The target was the tail terminator from Nocardiaceae.

Target sequence: MNAPVPFAPGALREFLIGNPDFTVLVDAANVTTRELPDPLRSPCVTIRVPGNVGVDPMLRRPMLVINAWVPPVKITKSPLDPDEEAWNIAALAGQLIGRARNVRFRESVWSGEWKTGPVVPDPDVKRGVDSPLYRAFIAVELKLREKPAR

Starting minibinder: SFEQALRFMESLLDRFVEDAEEGEPSDAEEDIAQTLAMLKEIFSPELVERLKGSPEFQEAIEEYKRRLQ

Here is the predicted structure of the unmutated complex.
Amino acid sequence: MNAPVPFAPGALREFLIGNPDFTVLVDAANVTTRELPDPLRSPCVTIRVPGNVGVDPMLRRPMLVINAWVPPVKITKSPLDPDEEAWNIAALAGQLIGRARNVRFRESVWSGEWKTGPVVPDPDVKRGVDSPLYRAFIAVELKLREKPAR
Amino acid sequence: SFEQALRFMESLLDRFVEDAEEGEPSDAEEDIAQTLAMLKEIFSPELVERLKGSPEFQEAIEEYKRRLQ
């Protein structure tokens, strides 16, 4: 049986939702490795590994995109600028992941590095120009290794 | 924006060079593929195609390859 390739987005999701400071900003149910909800009713984090890149050993150092998405103020009712709210979420994720060392996930152990960001692009208007989505993103890298057999 | 995508790409390529200089094994084709995959995850298809067709993209790739040699 070949050792499974660790699911890096799941490792990050599990890590972030386990942190109370992070879940104050984004409900644990809204930290996802899947598609962004439609409609978006509250801040949400999406965690993605870009398509199929590299092979072993490149899979031991996956790079991931973490997007923080924030709907307009009329929906969040937040006093913060949605761009700032998204930036705060992404930056905290970067800090937490960048400081993470030897975190267990299933049959692996990982350490994180905050590579770049946050970047705040123009609001996403795919859902209509009157319903923009505000976003901030970071890139992170994980160093994954298998737990020792002994 | 185009400028944000270009800066993001250059940042990733710089990190790959730094990793290689620290002794991490690297493959230029794999690094470029990783960079394009990251861009496609973050930016619209239209913006990524515009970047790929630009002289700025070609210059960044060539500089990256030179630094790996």

All structures and binding effects below were computational calls on a predicted interface, not measurements.

## Candidate 1

Q34V/M38I/E41K/F43I changed the binder's second helix and the loop after it. On the target, Gln34 had touched Val53; Met38, a patch of Pro50, Met63, Val65 and Ala139; Glu41, Arg48, Pro50 and Val65; and Phe43, Phe137. Following these changes, the complex showed impaired predicted binding and could not be modelled reliably. Lysine may have been repelled by target Arg48, but no change was isolated.

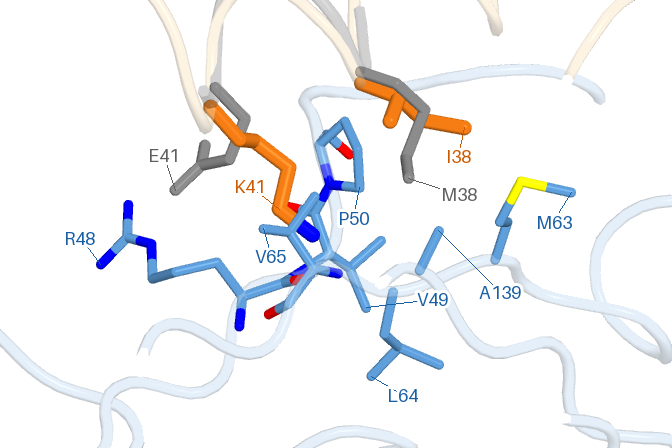
E41K and M38I are overlaid on the earlier pose near target Arg48, Pro50 and Val65, with old side chains gray, new ones orange and target residues blue. In every panel, a dashed line is a polar contact in that particular model; the discussion ignores those that don't recur across predictions.

## Candidate 2

F8Y/E41K altered Glu41 again, along with first-helix Phe8, which had rested against target Thr116, Phe137 and Ala139. This variant's predicted binding was weaker than that of the current lead, still the starting design. Its placement was uncertain. Either a hydroxyl in a largely nonpolar site or the charge reversal could have been responsible.

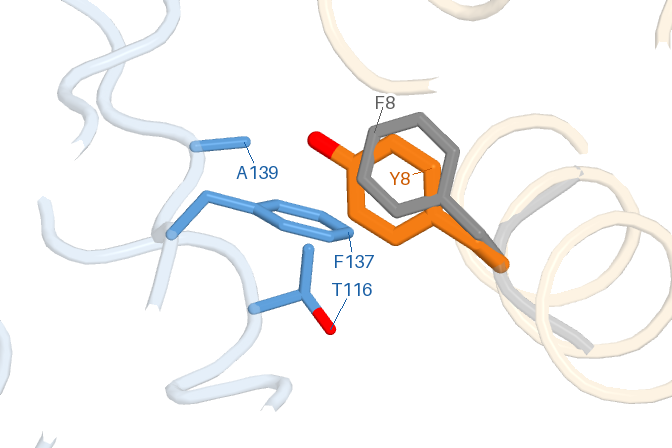
F8Y is overlaid on the earlier pose beside target Thr116, Phe137 and Ala139.

## Candidate 3

M38R put a charge where methionine had covered target Pro50, Met63, Val65 and Ala139. The change decreased the binder's predicted affinity, and no dependable pose emerged. This hydrophobic patch probably could not repay the cost of stripping water from arginine.

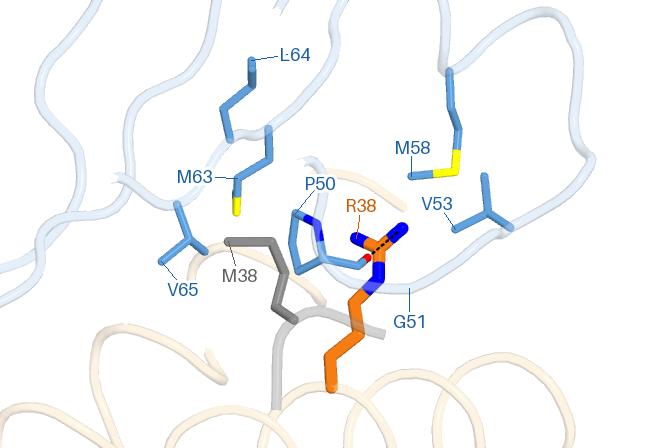
M38R is shown near target Pro50, Met63 and Val65.

## Candidate 4

M38L offered the same patch a branched hydrophobic residue in place of methionine. When it was introduced, predicted binding held steady, and the lead stayed as it was. Leucine kept target Pro50 and Met63 but lost Val65 and Ala139, while binder Arg15 gained hydrogen bonds to the target backbone. Nonpolar character seemed to matter more here than full reach.

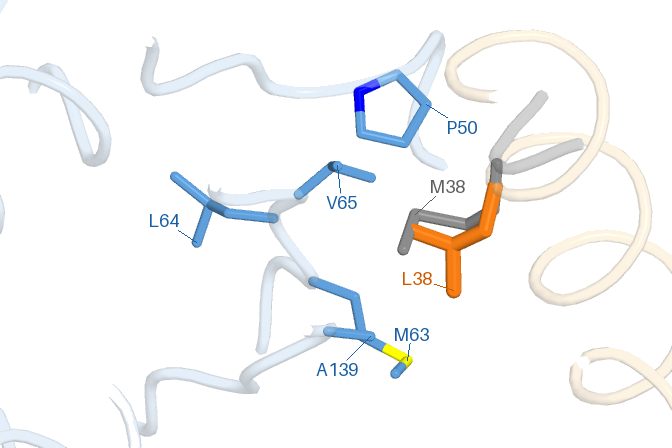
M38L is shown with target Pro50, Met63, Val65 and Ala139.

## Candidate 5

L12M/E41F replaced first-helix Leu12, which had touched target Met63, and Glu41, beside target Arg48, Pro50 and Val65. This form was predicted to grip the target less tightly and had no trustworthy pose. The aromatic ring may have fitted poorly, though the methionine could also have contributed.

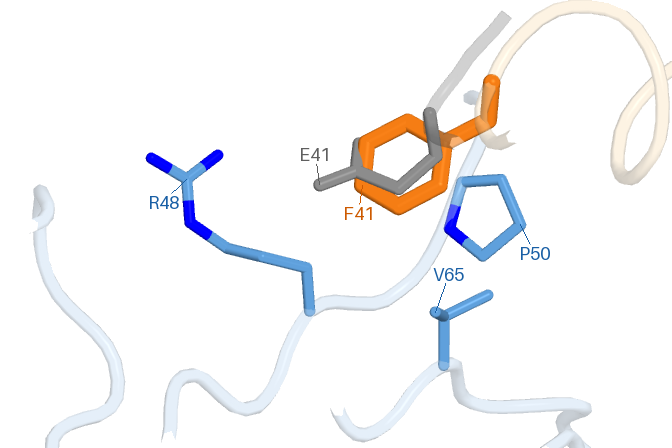
E41F is shown with target Arg48, Pro50 and Val65.

## Candidate 6

R15K/D19N changed two first-helix salt bridges, from Arg15 to target Glu113 and from Asp19 to target Lys115. Modelling said the pair left the interface about as strong, and it was not kept. Binder Lys15 lay against target Lys115, Asn19 hydrogen-bonded to that residue, and Glu24 gained a salt bridge to target Lys143. Both old bridges seemed dispensable, perhaps because each came with a like charge nearby.

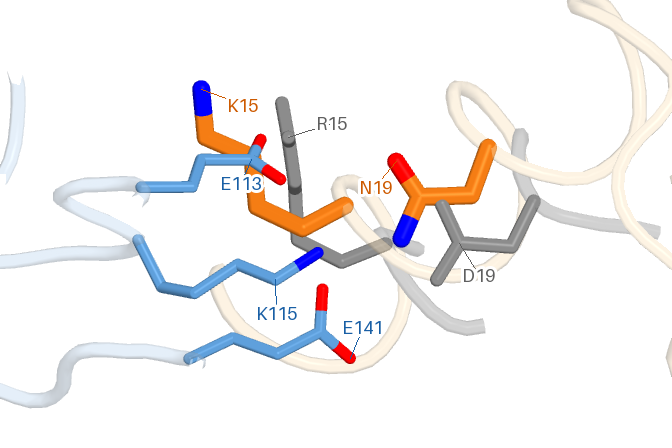
D19N and R15K are shown with target Glu113, Lys115 and Glu141.

## Candidate 7

Q4W/F16L/E30K/I42E spanned the first two helices. Gln4 had touched target Val119 and hydrogen-bonded to the Val120 backbone, Phe16 had met target Met63, and Glu30 had grazed target Met58. Ile42 had sat against target Val65 and Phe137, its backbone hydrogen-bonded to Arg135. Following these changes, predicted binding was impaired and the pose was unresolved. A carboxylate at hydrophobic position 42 was one plausible cause among several.

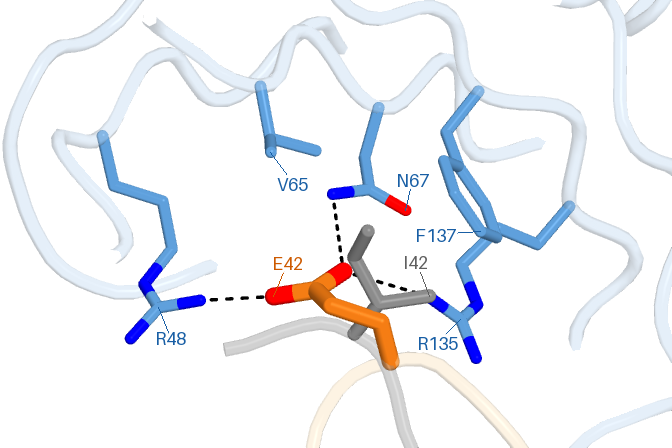
I42E is shown near target Val65, Arg135 and Phe137.

## Candidate 8

D19N alone neutralized the aspartate that had paired with target Lys115 while lying close to Glu141. This variant's computed binding was on par with the current lead's, and it was set aside. Asn19 only brushed its target neighbours, and binder Glu24 again paired with target Lys143. Losing an attraction and a repulsion together may have evened out.

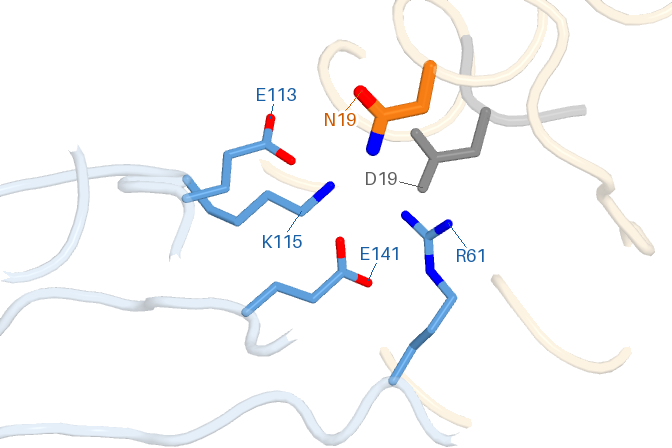
D19N is shown with target Arg61, Glu113, Lys115 and Glu141.

## Candidate 9

L12K/F16K put lysines at two first-helix positions that had contacted target Met63. The changes decreased predicted affinity, leaving no credible binding mode. They probably removed hydrophobic cover from Met63 while adding positive charge near target Lys115.

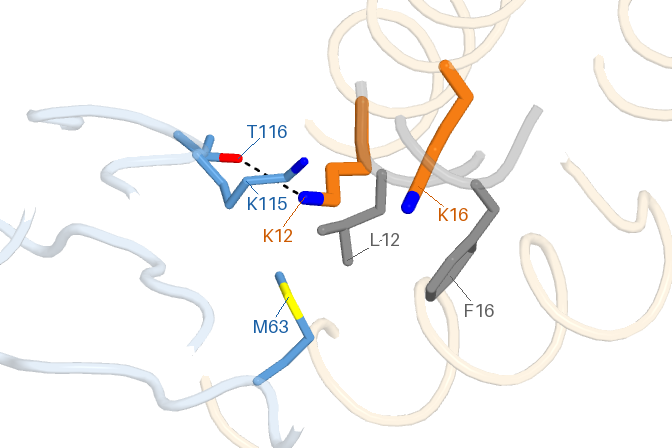
L12K and F16K are shown near target Met63, Lys115 and Thr116.

## Candidate 10

R15D/D19Y/A33I/A37W replaced the binder's salt-bridge partners for target Glu113 and Lys115. It also enlarged second-helix Ala33, which had skimmed target Val53, and Ala37, which had sat against target Pro50. With these changes, predicted binding declined and the binder's position became uncertain. Crowding by tryptophan or repulsion between Asp15 and target Glu113 may have contributed.

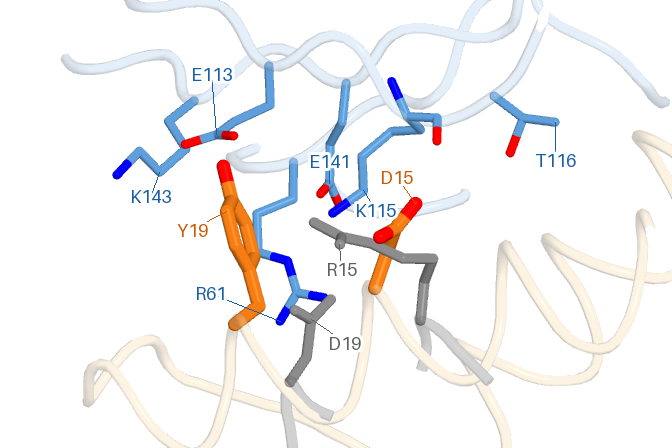
D19Y and R15D are shown near target Arg61, Glu113, Lys115 and Glu141.

## Candidate 11

R15V/F16Q/M38N/E41M altered Arg15, paired with target Glu113; Phe16 and Met38, both touching target Met63; and Glu41, next to target Arg48. This form was expected to hold the target less tightly, and no reliable complex was obtained. Two polar amides facing a hydrophobic surface were a likely, though unisolated, liability.

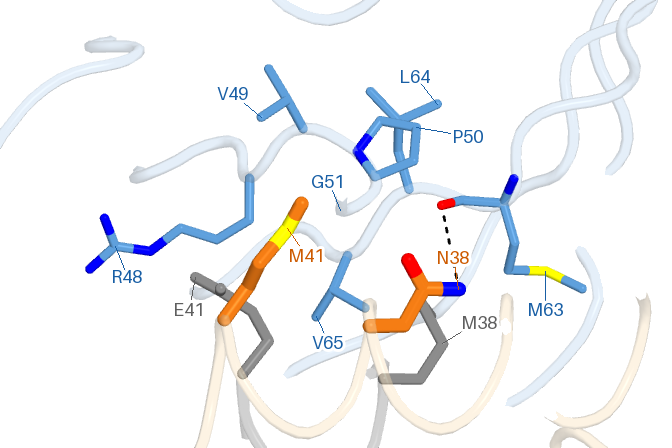
E41M and M38N are shown near target Arg48, Pro50, Met63 and Val65.

## Candidate 12

I42M swapped the isoleucine against target Val65 and Phe137 for a longer, unbranched residue. Modelling left the interface's strength about the same, so the change was not adopted. Met42 kept both contacts and the backbone hydrogen bond to target Arg135, and binder Glu24 bridged to target Lys143. Extra length apparently offered nothing.

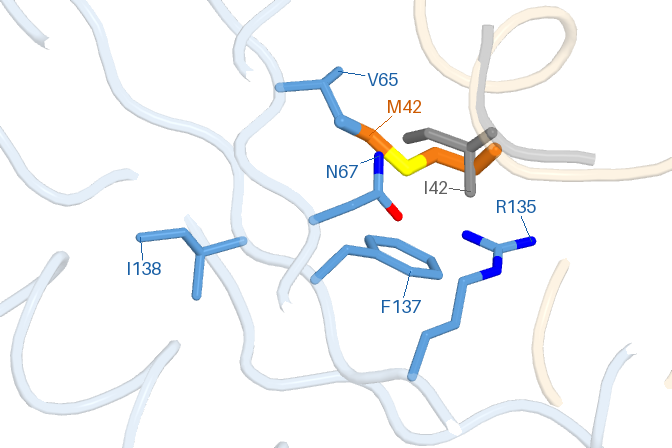
I42M is shown with target Val65, Arg135 and Phe137.

## Candidate 13

E22R/D27N changed Glu22 in the first helix and Asp27 in the following loop, neither in steady contact with the target. Following these changes, the complex showed improved predicted binding, and this became the current lead.

The new residues made no steady contact either. Binder Arg15 gained hydrogen bonds to the backbone of target Trp114 and Lys115, and Glu24 paired with target Lys143. These contacts had also appeared in neutral candidates, so they did not clearly explain the gain. Reduced negative charge may have helped indirectly.

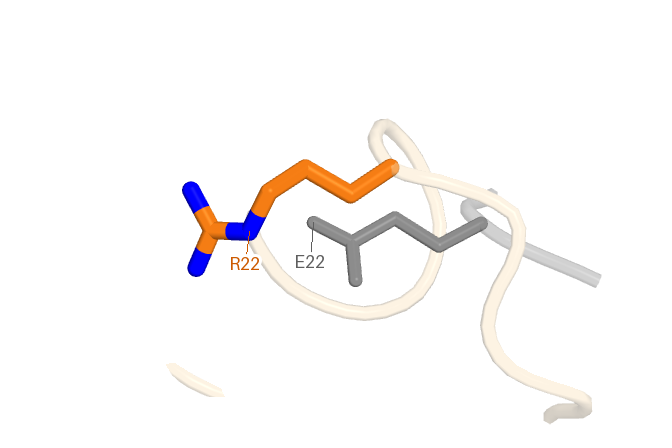
E22R is shown with no target residue close enough to draw.

## Candidate 14

S11N/F16V/E24D/E41A altered Ser11, hydrogen-bonded to target Thr116, and Phe16, against target Met63. It also shortened Glu24, salt-bridged to target Arg61 and Lys143, and Glu41, which in this lead bridged to target Arg48. This variant's predicted binding was far weaker than the current lead's, with no dependable pose. Several polar and hydrophobic contacts were probably lost together.

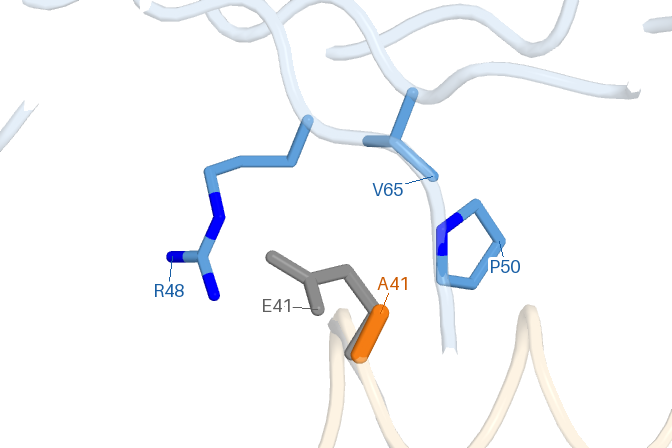
E41A is shown with target Arg48, Pro50 and Val65.

## Candidate 15

Q34M replaced a second-helix glutamine that lay against target Val53 and Met63. The change did not appreciably alter predicted affinity and was not retained. Met34 kept both contacts and reached target Met58, as did binder Glu30. The added contacts may have been too peripheral to matter.

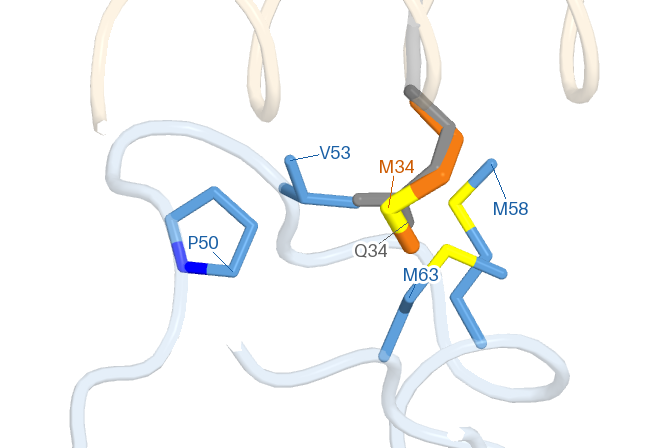
Q34M is shown with target Val53, Met58 and Met63.

## Candidate 16

I42V removed one carbon from the side chain touching target Val65 and Phe137. When it was introduced, predicted binding improved greatly, making this the current lead. Val42 kept both contacts and the backbone bond to target Arg135, while binder Leu12 gained contact with target Thr116. A smaller residue may have let the helices settle closer, although the contacts hardly accounted for so large a gain.

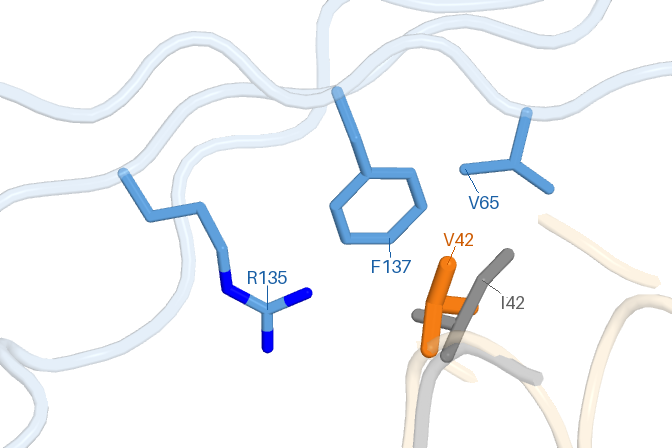
I42V is shown with target Val65, Arg135 and Phe137.

## Candidate 17

L12M alone replaced the leucine that now rested against target Thr116. This form was predicted to grip less tightly and was dropped. Met12 touched both target Thr116 and Met63, so the contacts did not explain the decline. Leucine's compact, less flexible shape may have fitted better.

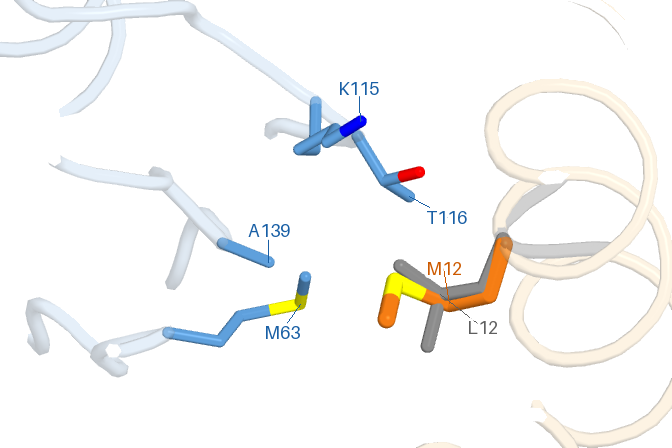
L12M is shown with target Met63, Lys115 and Thr116.

## Candidate 18

R15S/D31L/V42A/P55E shortened Arg15, which had bonded to the backbone of target Trp114 and Lys115 despite lying near the latter's positive charge. It also trimmed Val42, against target Val65 and Phe137. Asp31 in the second helix and Pro55 in the fourth had made no steady target contact. Modelling said the set strengthened the interface, and it became the lead.

Ser15 hydrogen-bonded to target Lys115 without the repulsion, Ala42 kept valine's contacts, and binder Met38 additionally reached target Leu64. Leu31 and Glu55 made no steady contact. Charge relief and a closer fit were plausible reasons, but no single change could be credited.

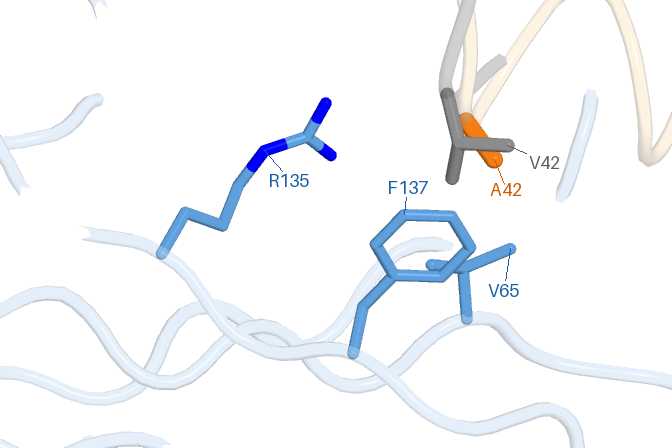
V42A is shown with target Val65, Arg135 and Phe137.

## The final design and the target's preferences

Candidate 18 was the best overall, with a confidently modelled interface and far better predicted binding than the start. Relative to that design, it carried R15S/E22R/D27N/D31L/I42A/P55E.

Final sequence: SFEQALRFMESLLDSFVEDAERGEPSNAEELIAQTLAMLKEAFSPELVERLKGSEEFQEAIEEYKRRLQ

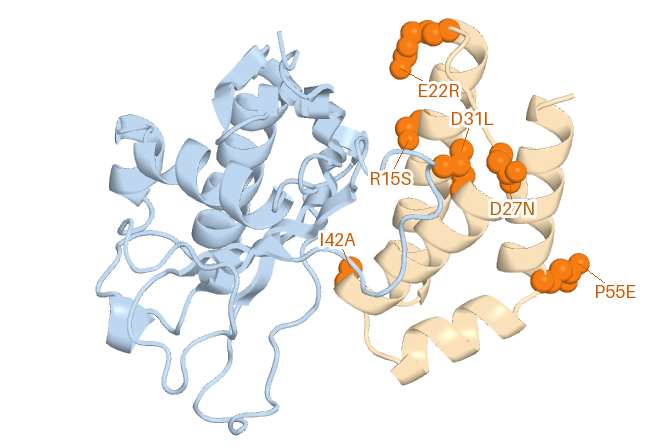
The final complex is shown with the target pale blue, the binder pale orange and side chains that differ from the start as orange spheres.

The predictions favored hydrophobic cover of the target's strand surface around Met63, Val65, Phe137 and Ala139, supplied by binder Phe8, Leu12, Phe16, Met38 and Phe43. Position 38 accepted methionine or leucine, while position 12 preferred leucine to methionine. Position 42 did best with a small nonpolar residue, its backbone bonded to target Arg135. Valine there gave the largest single-change gain, and alanine was compatible with further improvement.

Around this core, the best design kept hydrogen bonds from Gln4 to target Val120 and from Ser11 to target Thr116, with a small polar Ser15 beside target Lys115. Binder Glu24 paired with target Arg61 and Lys143, and Glu41 with target Arg48. Every candidate that replaced Phe16 or Glu41 fared worse, though always alongside other changes. Positions 19 and 34 were more forgiving.

The predictions argued against putting charge on the hydrophobic patch, most clearly at position 38, and against assuming that a longer side chain or an extra contact would improve binding.